Scientist: The target is a bacterial ribonuclease HI family protein: MSKTPKILIYTDGGSRGNPGPAACAAVVQSADDNQTLIEEGKFLGRATNNVAEYEGVLLGMDLARRLGVRQIEIRSDSELLVRQLMGQYRVKNPGLKPLYDRVREGLGDFDAVEVCHVRREQNVEADRLVNETLDAQRKGGSAPPSGRRTPDSGRGGPFRLK

The starting minibinder is: QSKEAKELYKNYLKYLDKLEKKEKKNLSKFERVVYKIVRLFLKHAYKNGEVVTPEEFEEMFKDRLKSAEKYEKRREKKKDLSQ

Structure prediction before any mutation:
């Protein structure tokens, strides 16, 4: 039972325009030594900032689920999101409610979950990934023409990421 | 931590290092992460004075590799449907 470490999930999301081109990101770290285990950015198409923030949490939870971890702490610099997930603010926005519901339901996949607000200065890695993802979409990847792009629906991140 | 616990921990790390080196270019991105997370779980248990038996180690490693394999199959299946 206690053989799984606690995992930190730094999440972020943002758009250029509100709504506008949007991306989210998650940085999954060991709480024991803050080692980054995996990080991922995801382009969302057009979305609001708050939608992008919630998509970041969903992305991070999905990564943690795939790693088989049972204890997570979600860290977000969105005070609204954190207070909504803690039950301190009601989610009235119909664009956010489905995402909020998916996060709440997904919390049941873990044995322990904490949600913490962090300052923007403490979320720089996730913020960097959001910006890199948005920048890659604007430049069109700049890199190789690499084959047909019809990438499937799930993972539209930068083609030359790594 | 006992001498036996330290020796087991080191042996598990050696096994993972050897296997990862052998499979290096054939590992998917997610499989590479499985090696990282298993090392982390072993370190976490060792630091907390917990002994990971060989059977527990095998289960820990194999279960996560199975999950990675299932994820890749699910991605391939979803990809085919969404063509």
């Amino acid at each position: 039972m206690s053989k799984t470490p606690k995992i930190l999930i730094y999440t972020d999301g943002g758009s250029r325009g509100n709504p506008g081109p949007a991306a989210c990101a998650a940085v999954v770290q060991s709480a024991d030594d803050n080692q980054t285990l995996i990080e991922e950015g995801k382009f969302l198409g057009r979305a609001t900032n708050n939608v992008a923030e919630y998509e970041g949490v969903l992305l991070g939870m999905d990564l943690a689920r795939r790693l088989g971890v049972r204890q997570i702490e979600i860290r977000s610099d969105s005070e609204l999101l954190v207070r909504q997930l803690m039950g301190q603010y009601r989610v009235k926005n119909p664009g956010l409610k489905p995402l909020y519901d998916r996060v709440r339901e997904g919390l049941g996949d873990f044995d322990a979950v904490e949600v913490c607000h962090v300052r923007r200065e403490q979320n720089v890695e996730a913020d960097r990934l959001v910006n890199e993802t948005l920048d890659a979409q604007r430049k069109g990847g700049s890199a190789p023409p690499s084959g047909r792009r019809t990438p499937d629906s799930g993972r539209g991140g930068p083609f030359r990421l790594k | 931590q006992s001498k036996e616990a330290k020796e087991l921990y080191k042996n598990y790390l050696k096994y993972l290092d050897k296997l990862e080196k052998k499979e290096k270019k054939n590992l998917s991105k997610f499989e590479r992460v499985v090696y990282k997370i298993v090392r982390l779980f072993l370190k976490h248990a060792y630091k907390n004075g917990e002994v990971v038996t060989p059977e527990e180690f095998e289960e820990m490693f194999k279960d996560r590799l199975k999950s990675a394999e299932k994820y890749e199959k699910r991605r391939e299946k979803k990809k085919d449907l969404s063509q």

Colleague: All structures and outcomes here are computed predictions, unverified by measurement.

Scientist: Would editing binder Arg64 to Thr and Lys78 to Asn mature affinity?

Colleague: No, predicted affinity erodes, so the starting design remains our template. Arg64, in helix 3, hydrogen-bonds to the backbone of target Leu67 and Gly68. The shorter Thr makes no lasting contact, nor does either residue at 78. The binder shifts, bringing its Lys36 against target Leu37. The lost bonds probably explain the decline, though the edits are not separated.

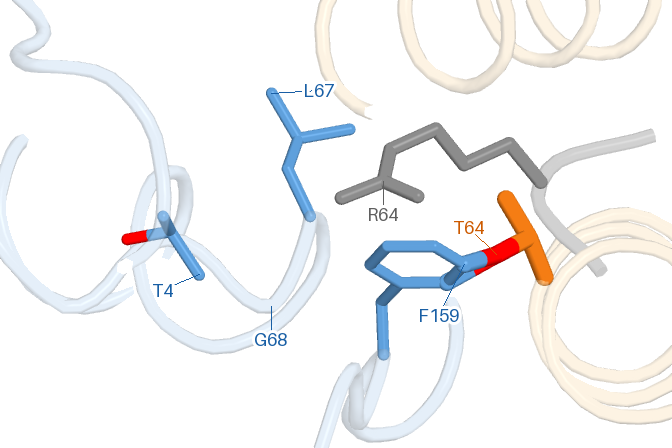
Binder Arg64 (gray) to Thr (orange), with target Thr4, Leu67, Gly68 and Phe159 (blue). In every panel, a dashed line is a polar contact in that particular model; the text follows the consensus of the predictions, so the two can differ.

Scientist: Is binder Tyr15 to Phe expected to keep, gain or lose binding?

Colleague: It is likely to keep it. The pose moves, but neither ring at this helix 1 position holds a target contact. The template keeps Tyr15.

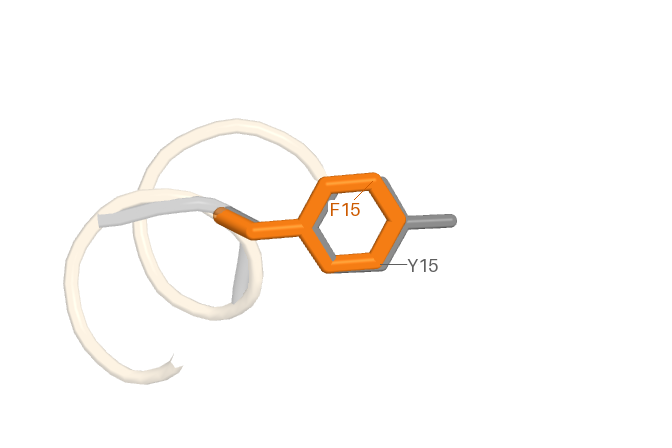
Binder Tyr15 to Phe, with the old binder overlaid on the new pose and no target residue close enough to draw.

Scientist: Should binder Lys29 to Glu with Ser67 to Ala count as a gain-of-binding variant?

Colleague: No, the predicted effect is neutral. The pose shifts and position 29 loses a glancing contact with target Glu39, while Ala67, like Ser, only grazes target Arg66. Neither edit is kept.

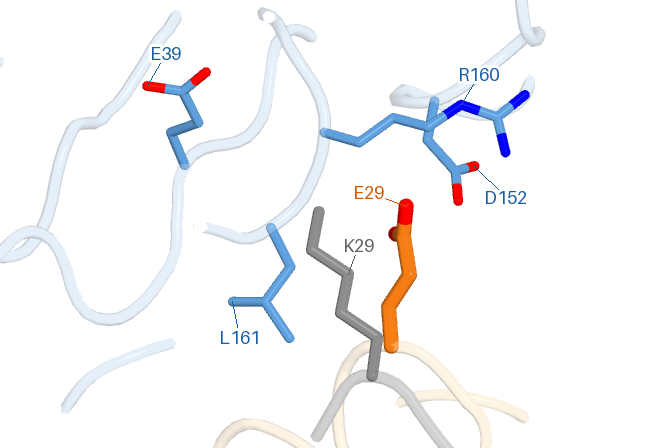
Binder Lys29 to Glu, with target Glu39, Asp152, Arg160 and Leu161.

Scientist: Would binder Tyr71 to His with Arg75 to Ile be affinity-maturing?

Colleague: No, modelled affinity stays flat. His71 rests against target Arg66 as Tyr does, suggesting that either ring serves. Position 75 goes from no stable contact to merely brushing that arginine. The template stands.

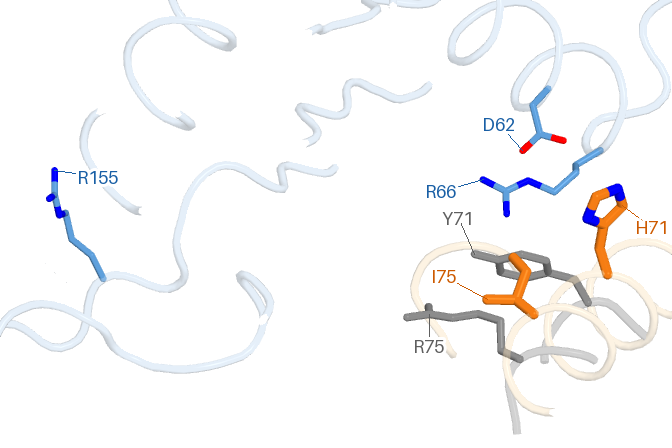
Binder Tyr71 to His and Arg75 to Ile, with target Asp62, Arg66 and Arg155.

Scientist: What is expected of binder Leu40 to Phe with Phe41 to Ile?

Colleague: It is likely to lose binding, so both helix 2 edits are dropped. Phe40 retains leucine's contacts with target Pro5 and Ser30 and adds Ile7 and Leu37. Ile41 keeps target Pro5 but trades Thr4 and Val69 for Met1. The binder shifts, and its Phe30 leaves target Leu67. The lost packing may outweigh the new, but neither edit can be blamed alone.

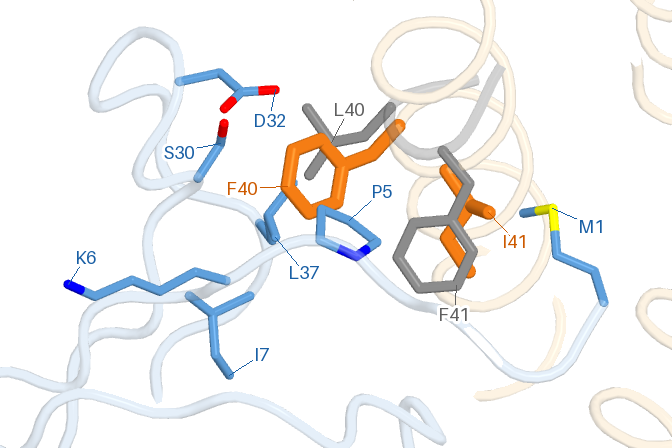
Binder Leu40 to Phe and Phe41 to Ile, with target Met1, Pro5, Ile7, Ser30 and Leu37.

Scientist: Does binder Glu76 to Lys gain binding?

Colleague: No, it is predicted to be neutral and is not kept. Neither side chain engages the target steadily, which may be why reversing the charge matters little.

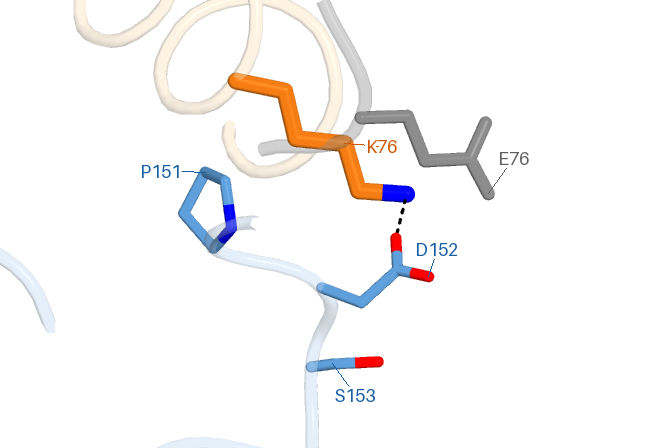
Binder Glu76 to Lys, with the old binder overlaid on the new pose, and target Pro151, Asp152 and Ser153.

Scientist: Would binder Phe30 to Val mature affinity?

Colleague: No, it erodes computed affinity. Phe30 lies against Arg66 and Leu67 on a target helix, whereas Val holds no contact and the pose changes. Valine is hydrophobic too, but probably too short to reach. The template keeps Phe30.

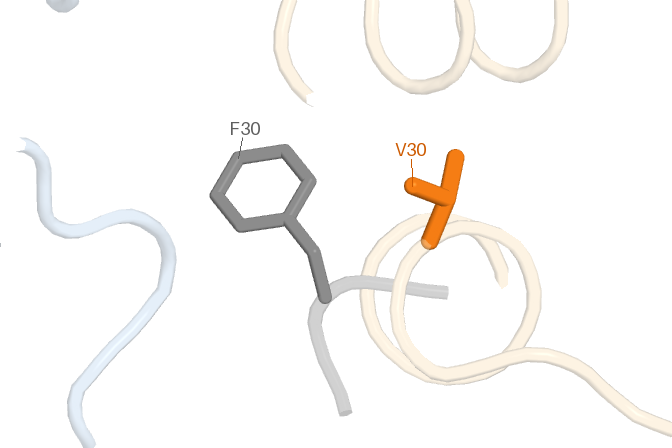
Binder Phe30 to Val, with the old binder overlaid on the new pose and no target residue close enough to draw.

Scientist: Should binder Leu40 to Tyr keep, gain or lose binding?

Colleague: It is likely to gain binding, and becomes the template. Tyr keeps target Pro5 and Ser30, adds packing against Ile7 and Asp32, and hydrogen-bonds to the Asp32 side chain and the Ala31 and Asp32 backbone. A ring tipped with a hydroxyl plausibly suits this partly greasy, partly polar patch. As the pose adjusts, binder Ile37 meets target Leu37 and binder Glu56 meets target Met1, while binder Phe41 leaves target Val69.

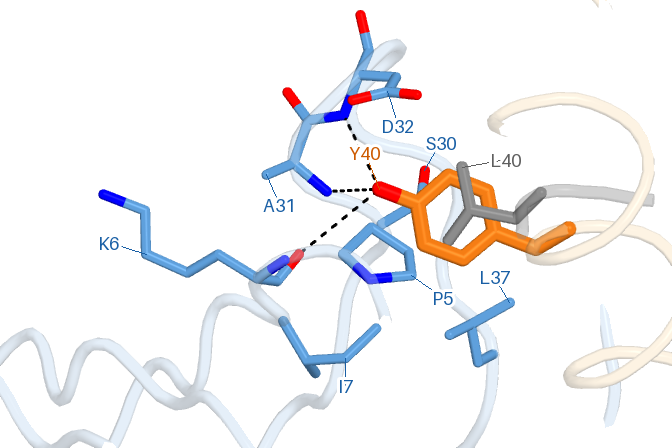
Binder Leu40 to Tyr, with target Pro5, Ile7, Ser30, Ala31 and Asp32.

Scientist: Is binder Ser67 to Val a gain-of-binding edit?

Colleague: Yes, it gains predicted binding and is carried forward. Ser only skims target Arg66 and Gly68, while Val settles against Arg66. The pose moves, and binder Glu56 loses target Met1. Valine's branched side chain may cover the arginine's hydrocarbon stem better than Ser or the earlier Ala can.

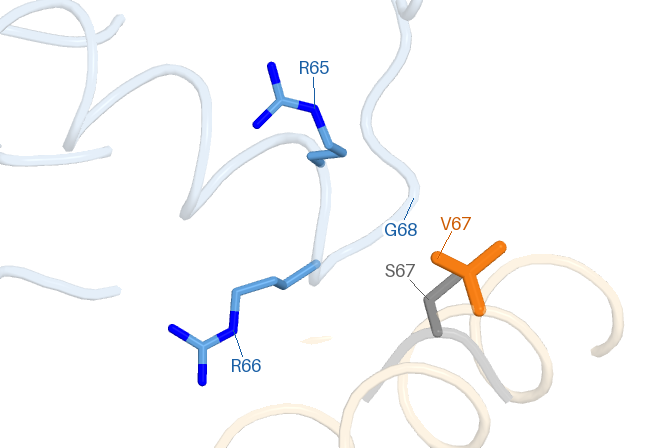
Binder Ser67 to Val, with target Arg65, Arg66 and Gly68.

Scientist: Would binder Val33 to Ala be an affinity-maturing change?

Colleague: Yes, modelled affinity matures, and Ala33 joins the template. Val touches target Leu37, Ile38 and Leu67, and Ala only Ile38. However, binder Lys29 and Tyr40 gain hydrogen bonds to the backbone of target Glu39 and Lys6, respectively, and binder Ile37 reaches target Ile7, though binder His44 stops packing against target Asp32. A smaller side chain may let its neighbours seat better.

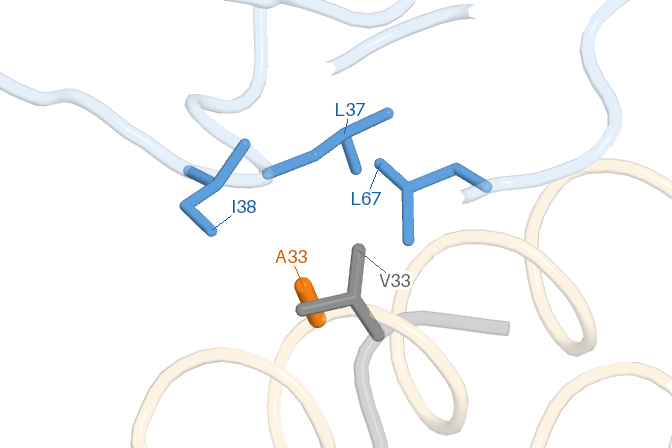
Binder Val33 to Ala, with target Leu37, Ile38 and Leu67.

Scientist: How is binding expected to respond to reverting binder Tyr40 to Leu?

Colleague: It is likely to hold, and the template retains Tyr. Leu keeps target Pro5 and Ser30 but gives up Ile7, Asp32 and all of tyrosine's hydrogen bonds. Binder Ile37 also leaves target Leu37. Given tyrosine's earlier advantage, the contacts do not explain this tolerance.

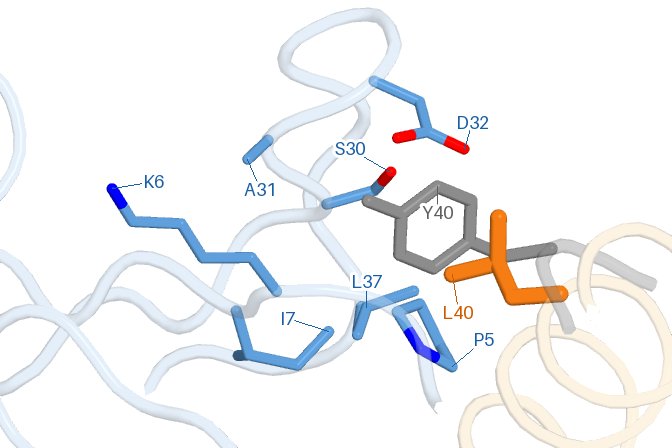
Binder Tyr40 to Leu, with target Pro5, Lys6, Ile7, Ser30, Ala31, Asp32 and Leu37.

Scientist: Should binder Ile37 to Ala count as a gain of binding?

Colleague: No, the prediction is neutral, so Ile stays. Ile sits against target Ile7 and Leu37, while Ala just grazes target Leu37 and Leu67. Binder Lys36 and Arg64 also lose hydrogen bonds to the backbone of target Thr36 and Gly68, respectively. Why these losses cost so little is unclear.

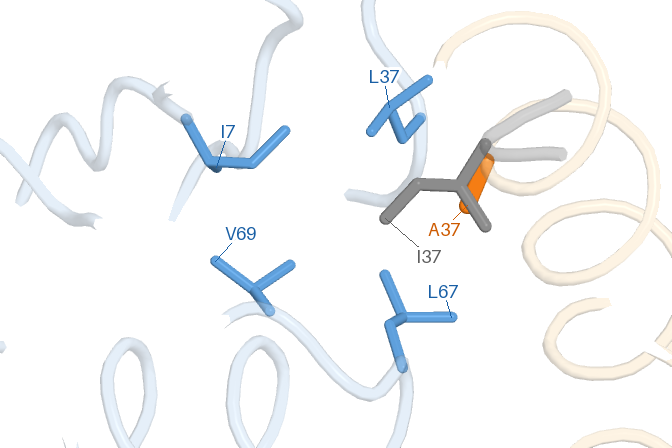
Binder Ile37 to Ala, with target Ile7, Leu37, Leu67 and Val69.

Scientist: Would binder Tyr40 to Leu together with Arg74 to Glu mature affinity?

Colleague: Yes, predicted affinity matures, and both edits enter the template. Arg74 has no stable partner, whereas Glu forms a salt bridge with target Arg66. Leu40 gives up tyrosine's hydrogen bonds but touches target Pro5, Ser30 and Asp32. Since Leu40 alone is neutral on the same template, the complementary charge at 74 probably drives the gain. Elsewhere, binder Lys29 pairs with target Glu40, binder His44 and Glu50 meet target Thr4 and Lys3, respectively, and binder Ile37 leaves target Leu37.

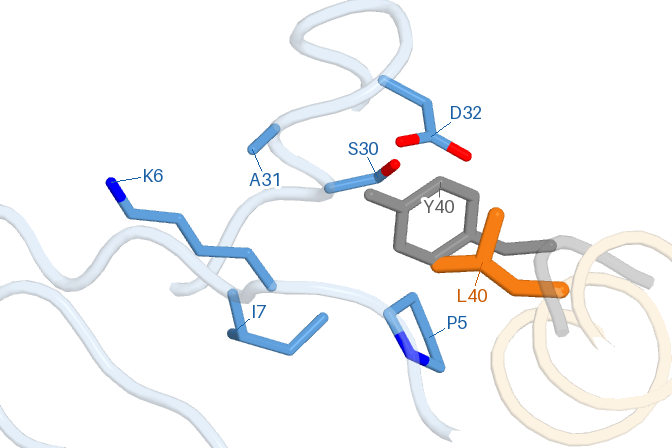
Binder Tyr40 to Leu, with target Pro5, Lys6, Ile7, Ser30, Ala31 and Asp32.

Scientist: Is binder Glu58 to Ile expected to keep, gain or lose binding?

Colleague: It is likely to keep it. Neither residue at this helix 3 position makes a lasting target contact, and the template is unchanged.

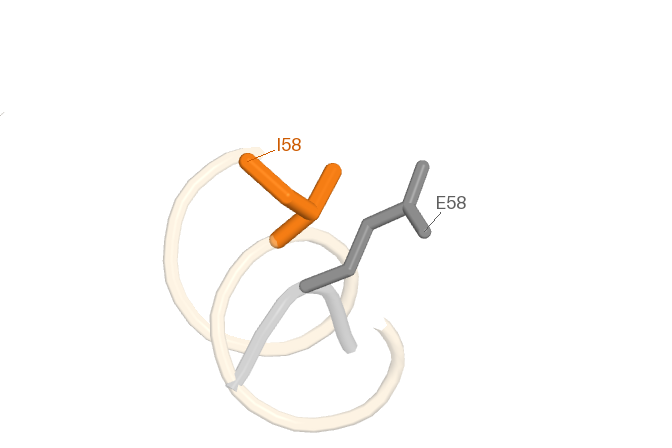
Binder Glu58 to Ile, with no target residue close enough to draw.

Scientist: Is binder Phe30 to Met with Lys47 to Leu a gain-of-binding variant?

Colleague: Yes, it gains computed binding, and both edits are kept. Met30 retains phenylalanine's contacts with target Ile38, Arg66 and Leu67, losing Leu63. Leu47 lies against target Met1, where Lys has no steady contact. Binder Ala33 and Ile37 gain target Leu67 and binder Leu40 gains target Leu37, while binder Glu50 leaves target Lys3. Methionine's flexible reach, the new hydrophobic contact at 47, or both could be responsible.

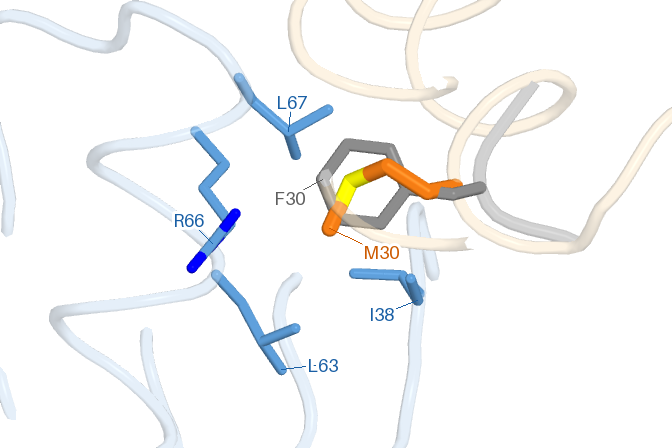
Binder Phe30 to Met, with target Ile38, Leu63, Arg66 and Leu67.

Scientist: Which design is best overall?

Colleague: This last template, predicted to bind far better than the start: QSKEAKELYKNYLKYLDKLEKKEKKNLSKMERAVYKIVRLFLKHAYLNGEVVTPEEFEEMFKDRLKVAEKYEKEREKKKDLSQ

It carries Phe30 to Met, Val33 to Ala, Lys47 to Leu, Ser67 to Val and Arg74 to Glu, and its interface is modelled with confidence.

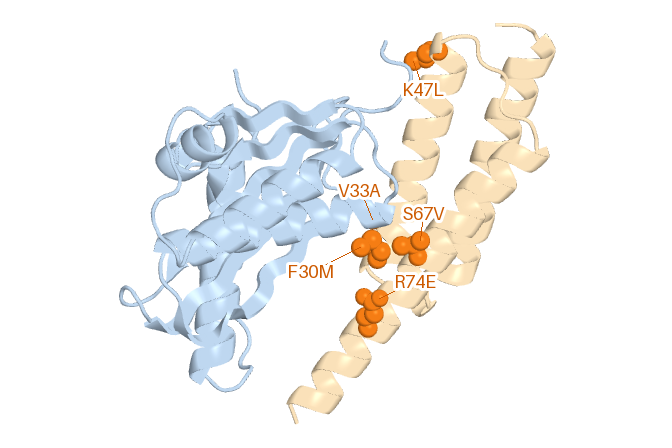
The final complex, with the target pale blue, the binder pale orange and side chains that differ from the start as orange spheres.

Scientist: What does this target want from a binder?

Colleague: The predictions favor a largely hydrophobic helix 2 face against target Pro5, Ile7, Leu37, Ile38 and Leu67. On the binder, that means a long side chain at 30, a small one at 33, Leu or Tyr at 40, and possibly Phe at 41 and Leu at 47 by the target's N-terminus. Polar contacts border this face: binder Lys29 pairs with target Glu40, and binder Lys43 and His44 engage target Asp32.

On helix 3, they favor Arg64 bonding to the target's backbone, and Val67, a ring at 71 and Glu74 surrounding target Arg66. They argue against shortening binder Phe30 to Val and, less certainly because the edits come in pairs, against replacing Arg64 or combining Phe40 with Ile41. Edits that neither make nor break a target contact offer little predicted benefit.